The site on this DUF306 domain-containing protein from Mucispirillum posed an awkward chemical problem. Much of it consisted of serine, threonine and glycine, which offer small polar groups and exposed backbone but little to grip, and beside them lay a loop of flexible, greasy methionines.

The target sequence: MKKLILSAVLLSLFIFGCKAGNMEEVINKKEYRLATNPKITIGFDNGSVFGSSGVNSYTGSYSIKNGSITFGNMGSTMMMGLEEDMDNETKYLSSLKESLPVKLDKDNNLLIGEYLFIPREK

The starting design, a 66-residue minibinder: SEEEREELIRELRYLERILLQLAMEGGDPEEIERLMRIIEEVIRELPGFGEEYYFYPEYLYFWKNQ

Predicted starting complex, target first:
């Protein structure tokens, strides 16, 4: 009983350590919505990033190094929408042009720069 | 209805993700064109098309971050 419990704890700590040491594994195959604007979303799939910028869809590549996320080649659709949504979309996508600090909080919310992303349940 | 609108938007997002990935990977031009036509049909069915929603001349835009 003790040996089995200790092994489960060690396995949990090892898995936890891998997750803590590799944020990409934690966020992979997950989607998030921006807390302040749920029309804006971000998701991750095996080195690719994707989501809604409010009016349009976007996709690209990402990498995480030294607590920062950098977005590489990007693409989006070009549909016009409401002016406020277009303004928010432009601001959001422009912010992704910079390397941004990235971290997970204790509730598994994803903080990218000043954007707080809440997990989507799927 | 609003439920139909939300369903169309969800379908649109899914199709647009596929289109963007296919275009970025250098996929089959005929498949890309077919998918673009399907997406146009979905967009034309959106409530507010022609007033709130309409196309730019070029539907896809690509860039590189520094």
């Amino acid at each position: 009983m003790k040996k089995l419990i200790l092994s489960a704890v060690l396995l949990s700590l090892f898995i936890f350590g891998c997750k803590a040491g590799n944020m990409e594994e934690v966020i992979n195959k997950k989607e998030y919505r921006l807390a302040t604007n749920p029309k804006i979303t971000i998701g991750f799939d095996n080195g690719s990033v994707f989501g809604s910028s409010g009016v349009n869809s976007y996709t690209g590549s990402y990498s995480i190094k030294n607590g920062s996320i950098t977005f590489g080649n990007m693409g989006s659709t070009m549909m016009m929408g409401l002016e406020e949504d277009m303004d928010n979309e432009t601001k959001y996508l422009s912010s992704l042009k910079e390397s941004l600090p990235v971290k997970l909080d204790k509730d598994n919310n994803l903080l990218i720069g000043e954007y707080l992303f809440i997990p989507r349940e799927k | 209805s609003e439920e139909e609108r939300e369903e169309l938007i969800r379908e649109l997002r899914y199709l647009e993700r596929i289109l963007l990935q296919l275009a970025m990977e250098g996929g089959d031009p005929e498949e890309i064109e077919r998918l673009m036509r399907i997406i146009e049909e979905v967009i034309r069915e959106l409530p507010g098309f022609g007033e709130e929603y309409y196309f730019y001349p070029e539907y896809l835009y690509f860039w590189k971050n520094q």

The binder's first helix lay across the target's strands, a binder strand paired with the backbone of target M74 and S76, and a tyrosine-rich binder loop covered target M78 to M80. Every structure and binding outcome here was computed, and none was measured.

The first mutant, Q66N, shortened the binder's terminal residue, which only grazed target T70 and K97. The predicted binding verdict was steady. N66 made a backbone hydrogen bond with target K97, and binder L60 settled against target T77, but a bond at a presumably mobile chain end may be worth little. The starting design remained the current lead.

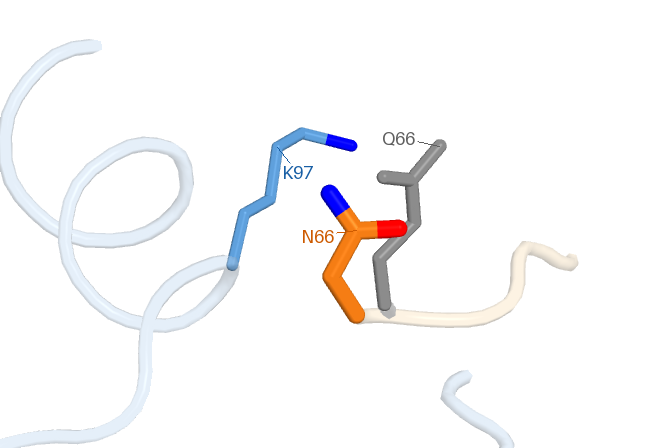
Q66N beside target K97, with the old side chain gray, the new one orange and the target's residues blue. Here and below, any dashes link polar atoms that lie close in one sampled model; the discussion ignores those that don't recur across predictions.

R13S replaced a first-helix arginine that lay against target S52 and hydrogen-bonded to it and to the backbone of G54 and V55. With this substitution, affinity was expected to fall sharply. No reliable binding arrangement emerged, probably because serine could neither reach those partners nor supply arginine's several donors.

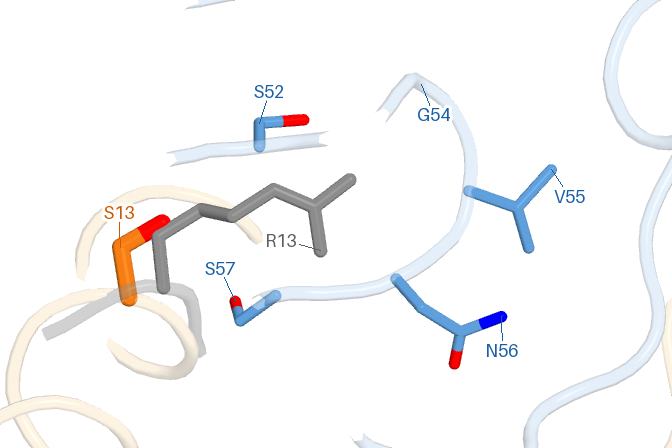
R13S with target S52, G54, V55, N56 and S57.

Y59R changed a binder loop tyrosine that rested on target T77 and M78 and shared a backbone hydrogen bond with M78. Predicted association was favored over the current lead, and Y59R was carried forward. The contacts did not explain the gain, since R59 only brushed those residues. Binder L20 and E52 came away from target T77 and L82, respectively, and binder Y56 lost its backbone bond to M78. Binder L60 gained contact with T77, while binder R10 approached the like charge of target R120.

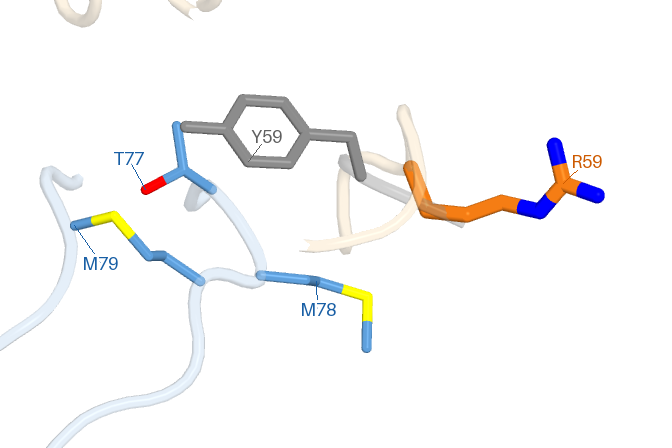
Y59R with target T77, M78 and M79.

R10L removed that first-helix charge near target R120, and the computed outcome for binding was essentially no change. Leucine scarcely reached R120, and the result suggested that any repulsion had cost little. The substitution was not kept.

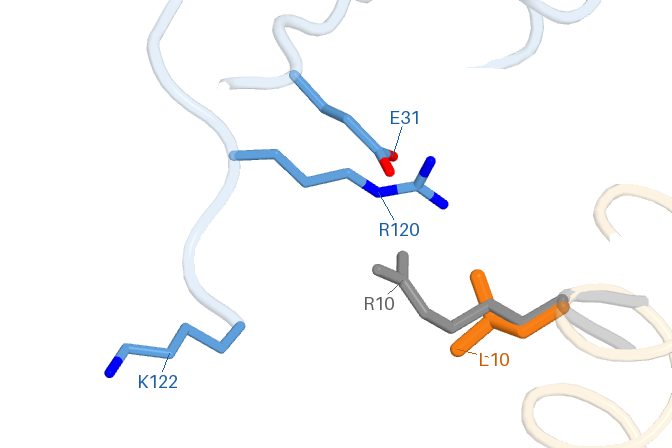
R10L with target E31, R120 and K122.

L20Y enlarged a first-helix leucine seated on target S57, Y58, T59, G75 and S76. Modelled with the target, the mutant seemed a far weaker binder. It could not be placed with confidence, perhaps because the helix sat too close to the strands to admit a tyrosine ring.

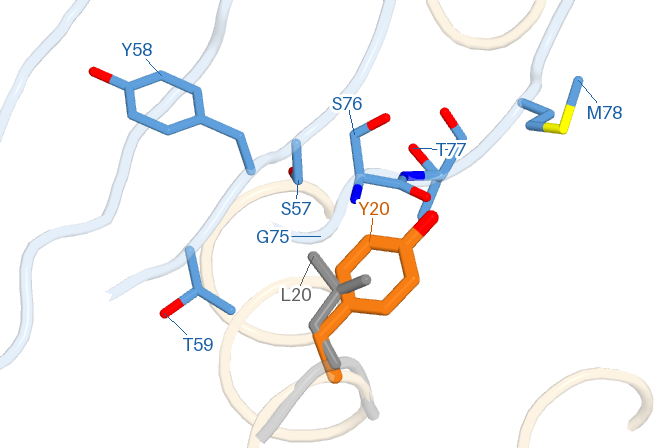
L20Y with target S57 to T59 and G75 to M78.

Y56I altered a binder loop tyrosine that leaned on target M78 and M79. The verdict on predicted binding was much worse, with no dependable complex to inspect. Aromatic rings associate well with methionine, and a branched isoleucine may have lost that fit or distorted the loop.

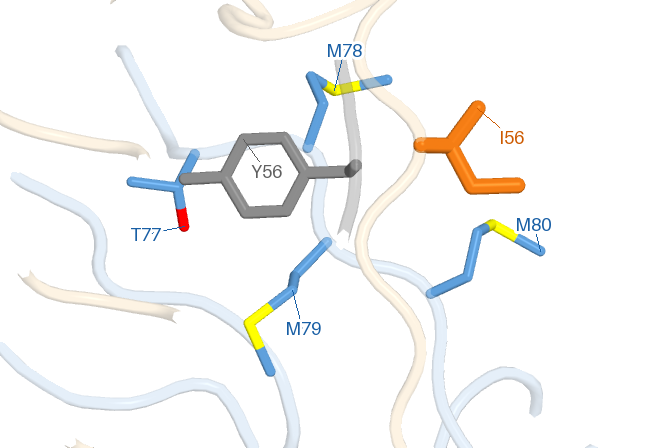
Y56I with target T77, M78, M79 and M80.

Q21S trimmed a first-helix glutamine that made only glancing contact with target T59. Affinity was predicted to decrease steeply, and the binder's placement became uncertain. So slight a contact did not account for the loss, though serine's poorer helix propensity may have contributed.

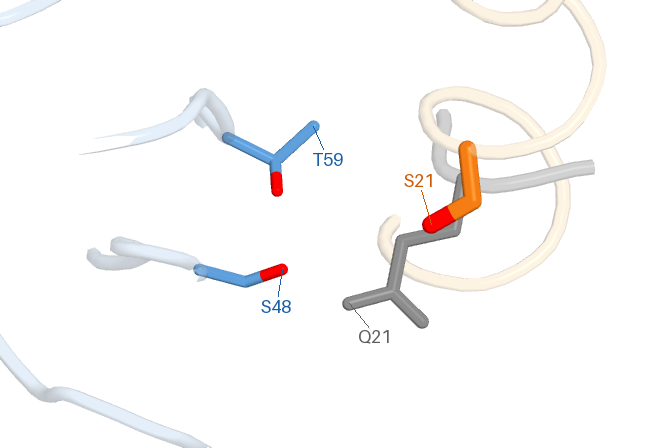
Q21S with target S48 and T59.

F62V replaced a phenylalanine on the binder strand that lay over target G75. For this mutant, modelled association was disfavored relative to the current lead. Valine kept no consistent contact with the target, suggesting that it was too short to cover the backbone left exposed by glycine.

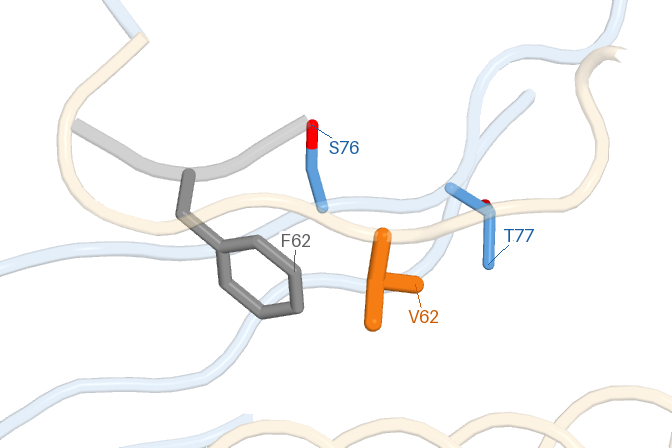
F62V with target S76 and T77.

R13L put a hydrophobic side chain in place of the binder arginine that bonded to target S52, G54 and V55. The predicted outcome was a large decline, and no trustworthy pose was found. Since helix-friendly leucine fared as poorly as serine, the likely requirement was arginine's combination of reach and hydrogen bonding.

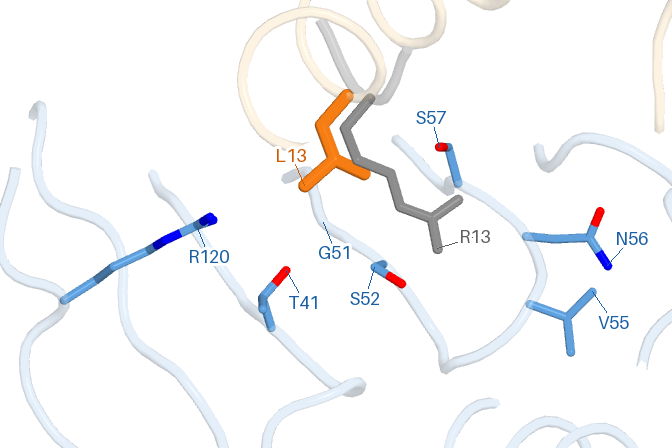
R13L with target residues including S52, V55, N56 and S57.

L20V shrank the binder leucine that spanned target S57 to T59, G75 and S76. In the model, this mutant appeared to bind far more weakly and had no well-defined position. Valine is shorter and less suited to a helix. Taken with the tyrosine result, this implied a narrow tolerance for size and shape.

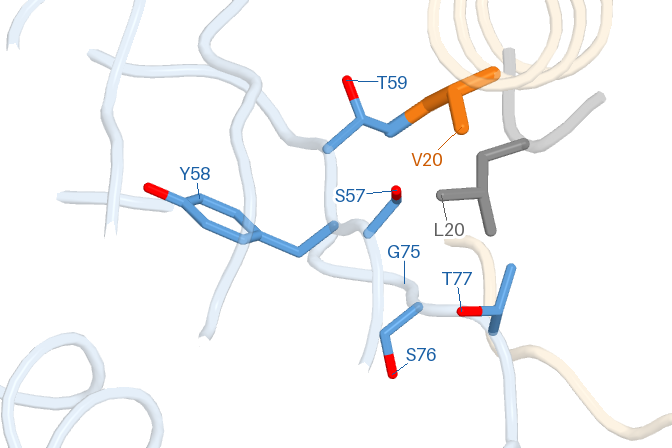
L20V with target S57 to T59 and G75 to T77.

R17L exchanged a first-helix arginine that formed a salt bridge with target D45 and rested against F50. Predicted binding worsened. Leucine still touched F50 and added target S57, while binder R59 gained packing with target M78 and binder K64 left target N73. The new contacts apparently could not repay the lost charge pair.

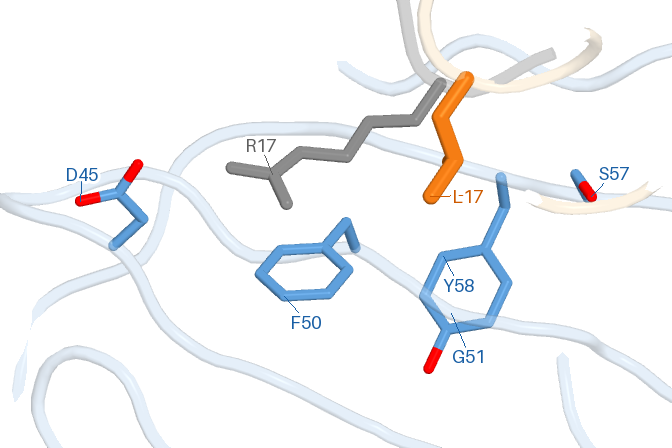
R17L with target D45, F50, G51, S57 and Y58.

W63T removed the binder strand's tryptophan, which covered target M74, G75, S76 and L93 and made a backbone hydrogen bond with M74. With threonine there, affinity was expected to decrease. T63 merely skimmed M74 and G75. Binder L20 and F62 also lost target G75, and binder N65 lost target F71, although L20 and E52 regained target T77 and L82. The large ring probably helped seat the whole strand.

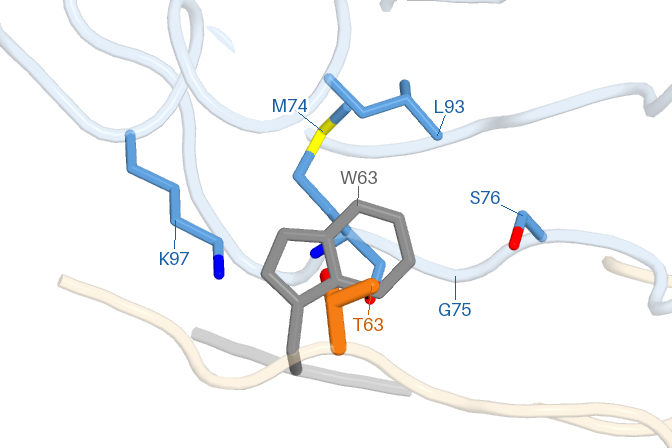
W63T with target M74, G75, S76, L93 and K97.

R59M replaced the binder's acquired loop arginine, which only lightly touched target T77 and M78. Computed association was strongly disfavored relative to the current lead. Methionine restored the backbone bond to M78, and binder E52 met target L82, but binder W63 and K64 lost target L93 and N73, respectively. Tyrosine and methionine had both made that bond and both trailed arginine, so charge or polarity may have mattered more here.

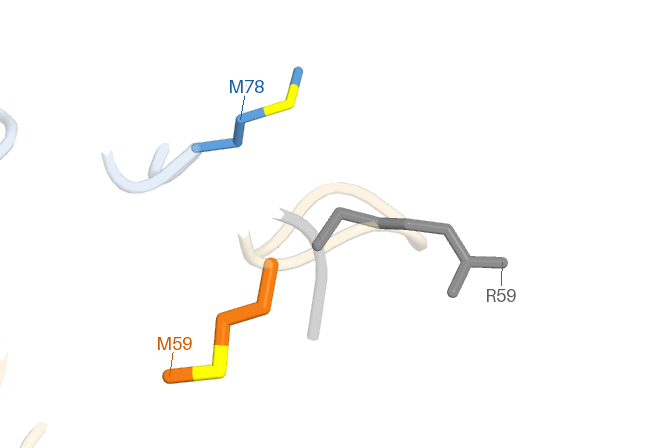
R59M with target M78.

Y61K changed a binder strand tyrosine that paired with the backbone of target S76 and lay against M78. The predicted outcome was an improvement, and Y59R/Y61K became the current lead. Lysine preserved both contacts, and binder Y56 recovered its backbone bond to target M78. Lysine's hydrocarbon stem seemingly sufficed for packing, while its charge may have suited this acidic binder.

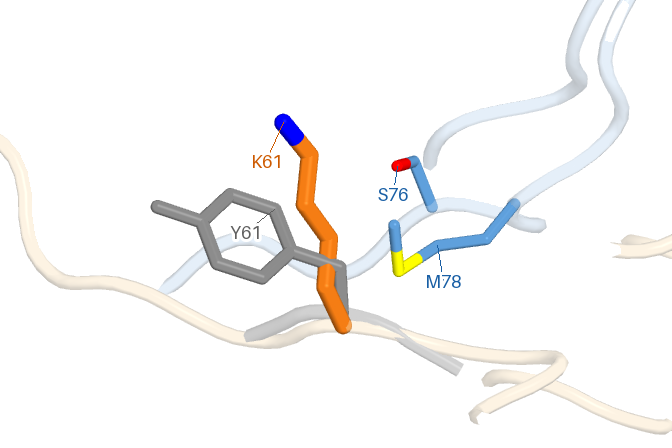
Y61K with target S76 and M78.

E16D shortened a first-helix glutamate that hydrogen-bonded to target S57 and nestled against S57 and T77. The modelled mutant seemed a much weaker binder, with no convincing docked arrangement. The charge was unchanged, which pointed to lost reach or to aspartate's poorer fit in a helix.

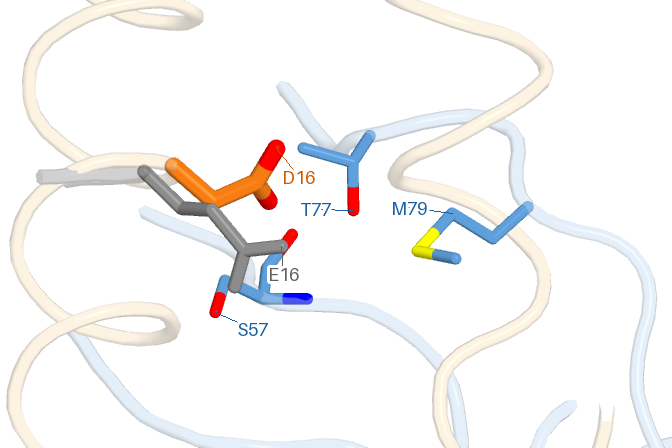
E16D with target S57, T77 and M79.

E58Y replaced a binder loop glutamate that hardly contacted target M78. The predicted verdict was improved binding, and the substitution was kept. The new tyrosine lay against target T77 and M79, and binder R59 closed onto M78. In exchange, binder Y56 gave up its packing and backbone bond with M78, and binder Y53 lost contact with target V55. An aromatic ring plausibly suited this methionine-rich patch better than a carboxylate.

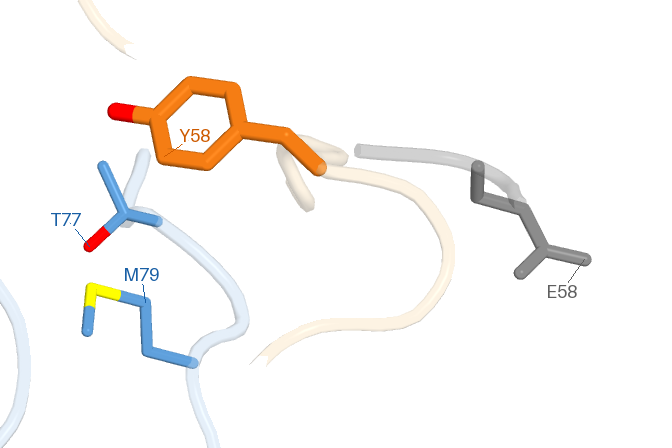
E58Y with target T77 and M79.

The best design overall was E58Y/Y59R/Y61K, which was predicted to bind far better than the starting design and had a confidently modelled interface.

Its sequence: SEEEREELIRELRYLERILLQLAMEGGDPEEIERLMRIIEEVIRELPGFGEEYYFYPYRLKFWKNQ

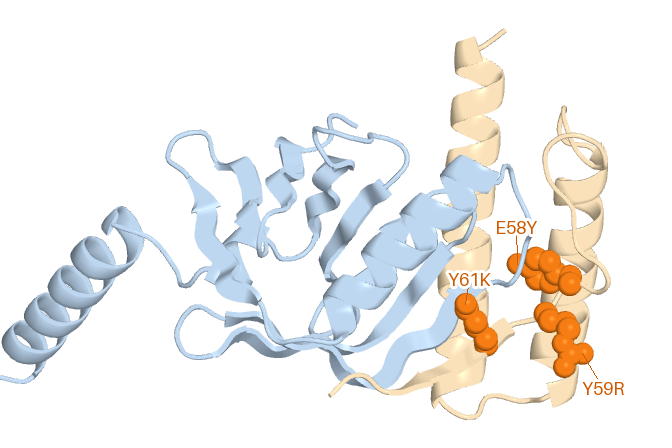
The whole final complex, with the target pale blue, the binder pale orange and the side chains that differ from the start as orange spheres.

On the binder's first helix, the predictions favored long polar side chains around a closely fitted leucine. R13 served target S52 and the G54 and V55 backbone, E16 reached target S57, R17 paired with target D45, and L20 sat on the strands. On the binder strand, they favored backbone pairing with target M74 and S76, supported by the large aromatics F62 and W63. Near the target's methionines, they preferred tyrosine at binder positions 56 and 58, arginine at 59 and lysine at 61, although Y56 was tested only before E58Y rearranged its contacts. Each retained substitution also made the binder less negative, but that effect was never separated from shape.

The changes to avoid, by these predictions, were shortening binder R13, E16 or R17, resizing L20, trading the rings at 56, 62 or 63 for small branched side chains, and placing serine at 21 or methionine at 59. Binder positions 10 and 66 each tolerated the one substitution tried, but sparse contact with the target did not by itself make a position safe to change.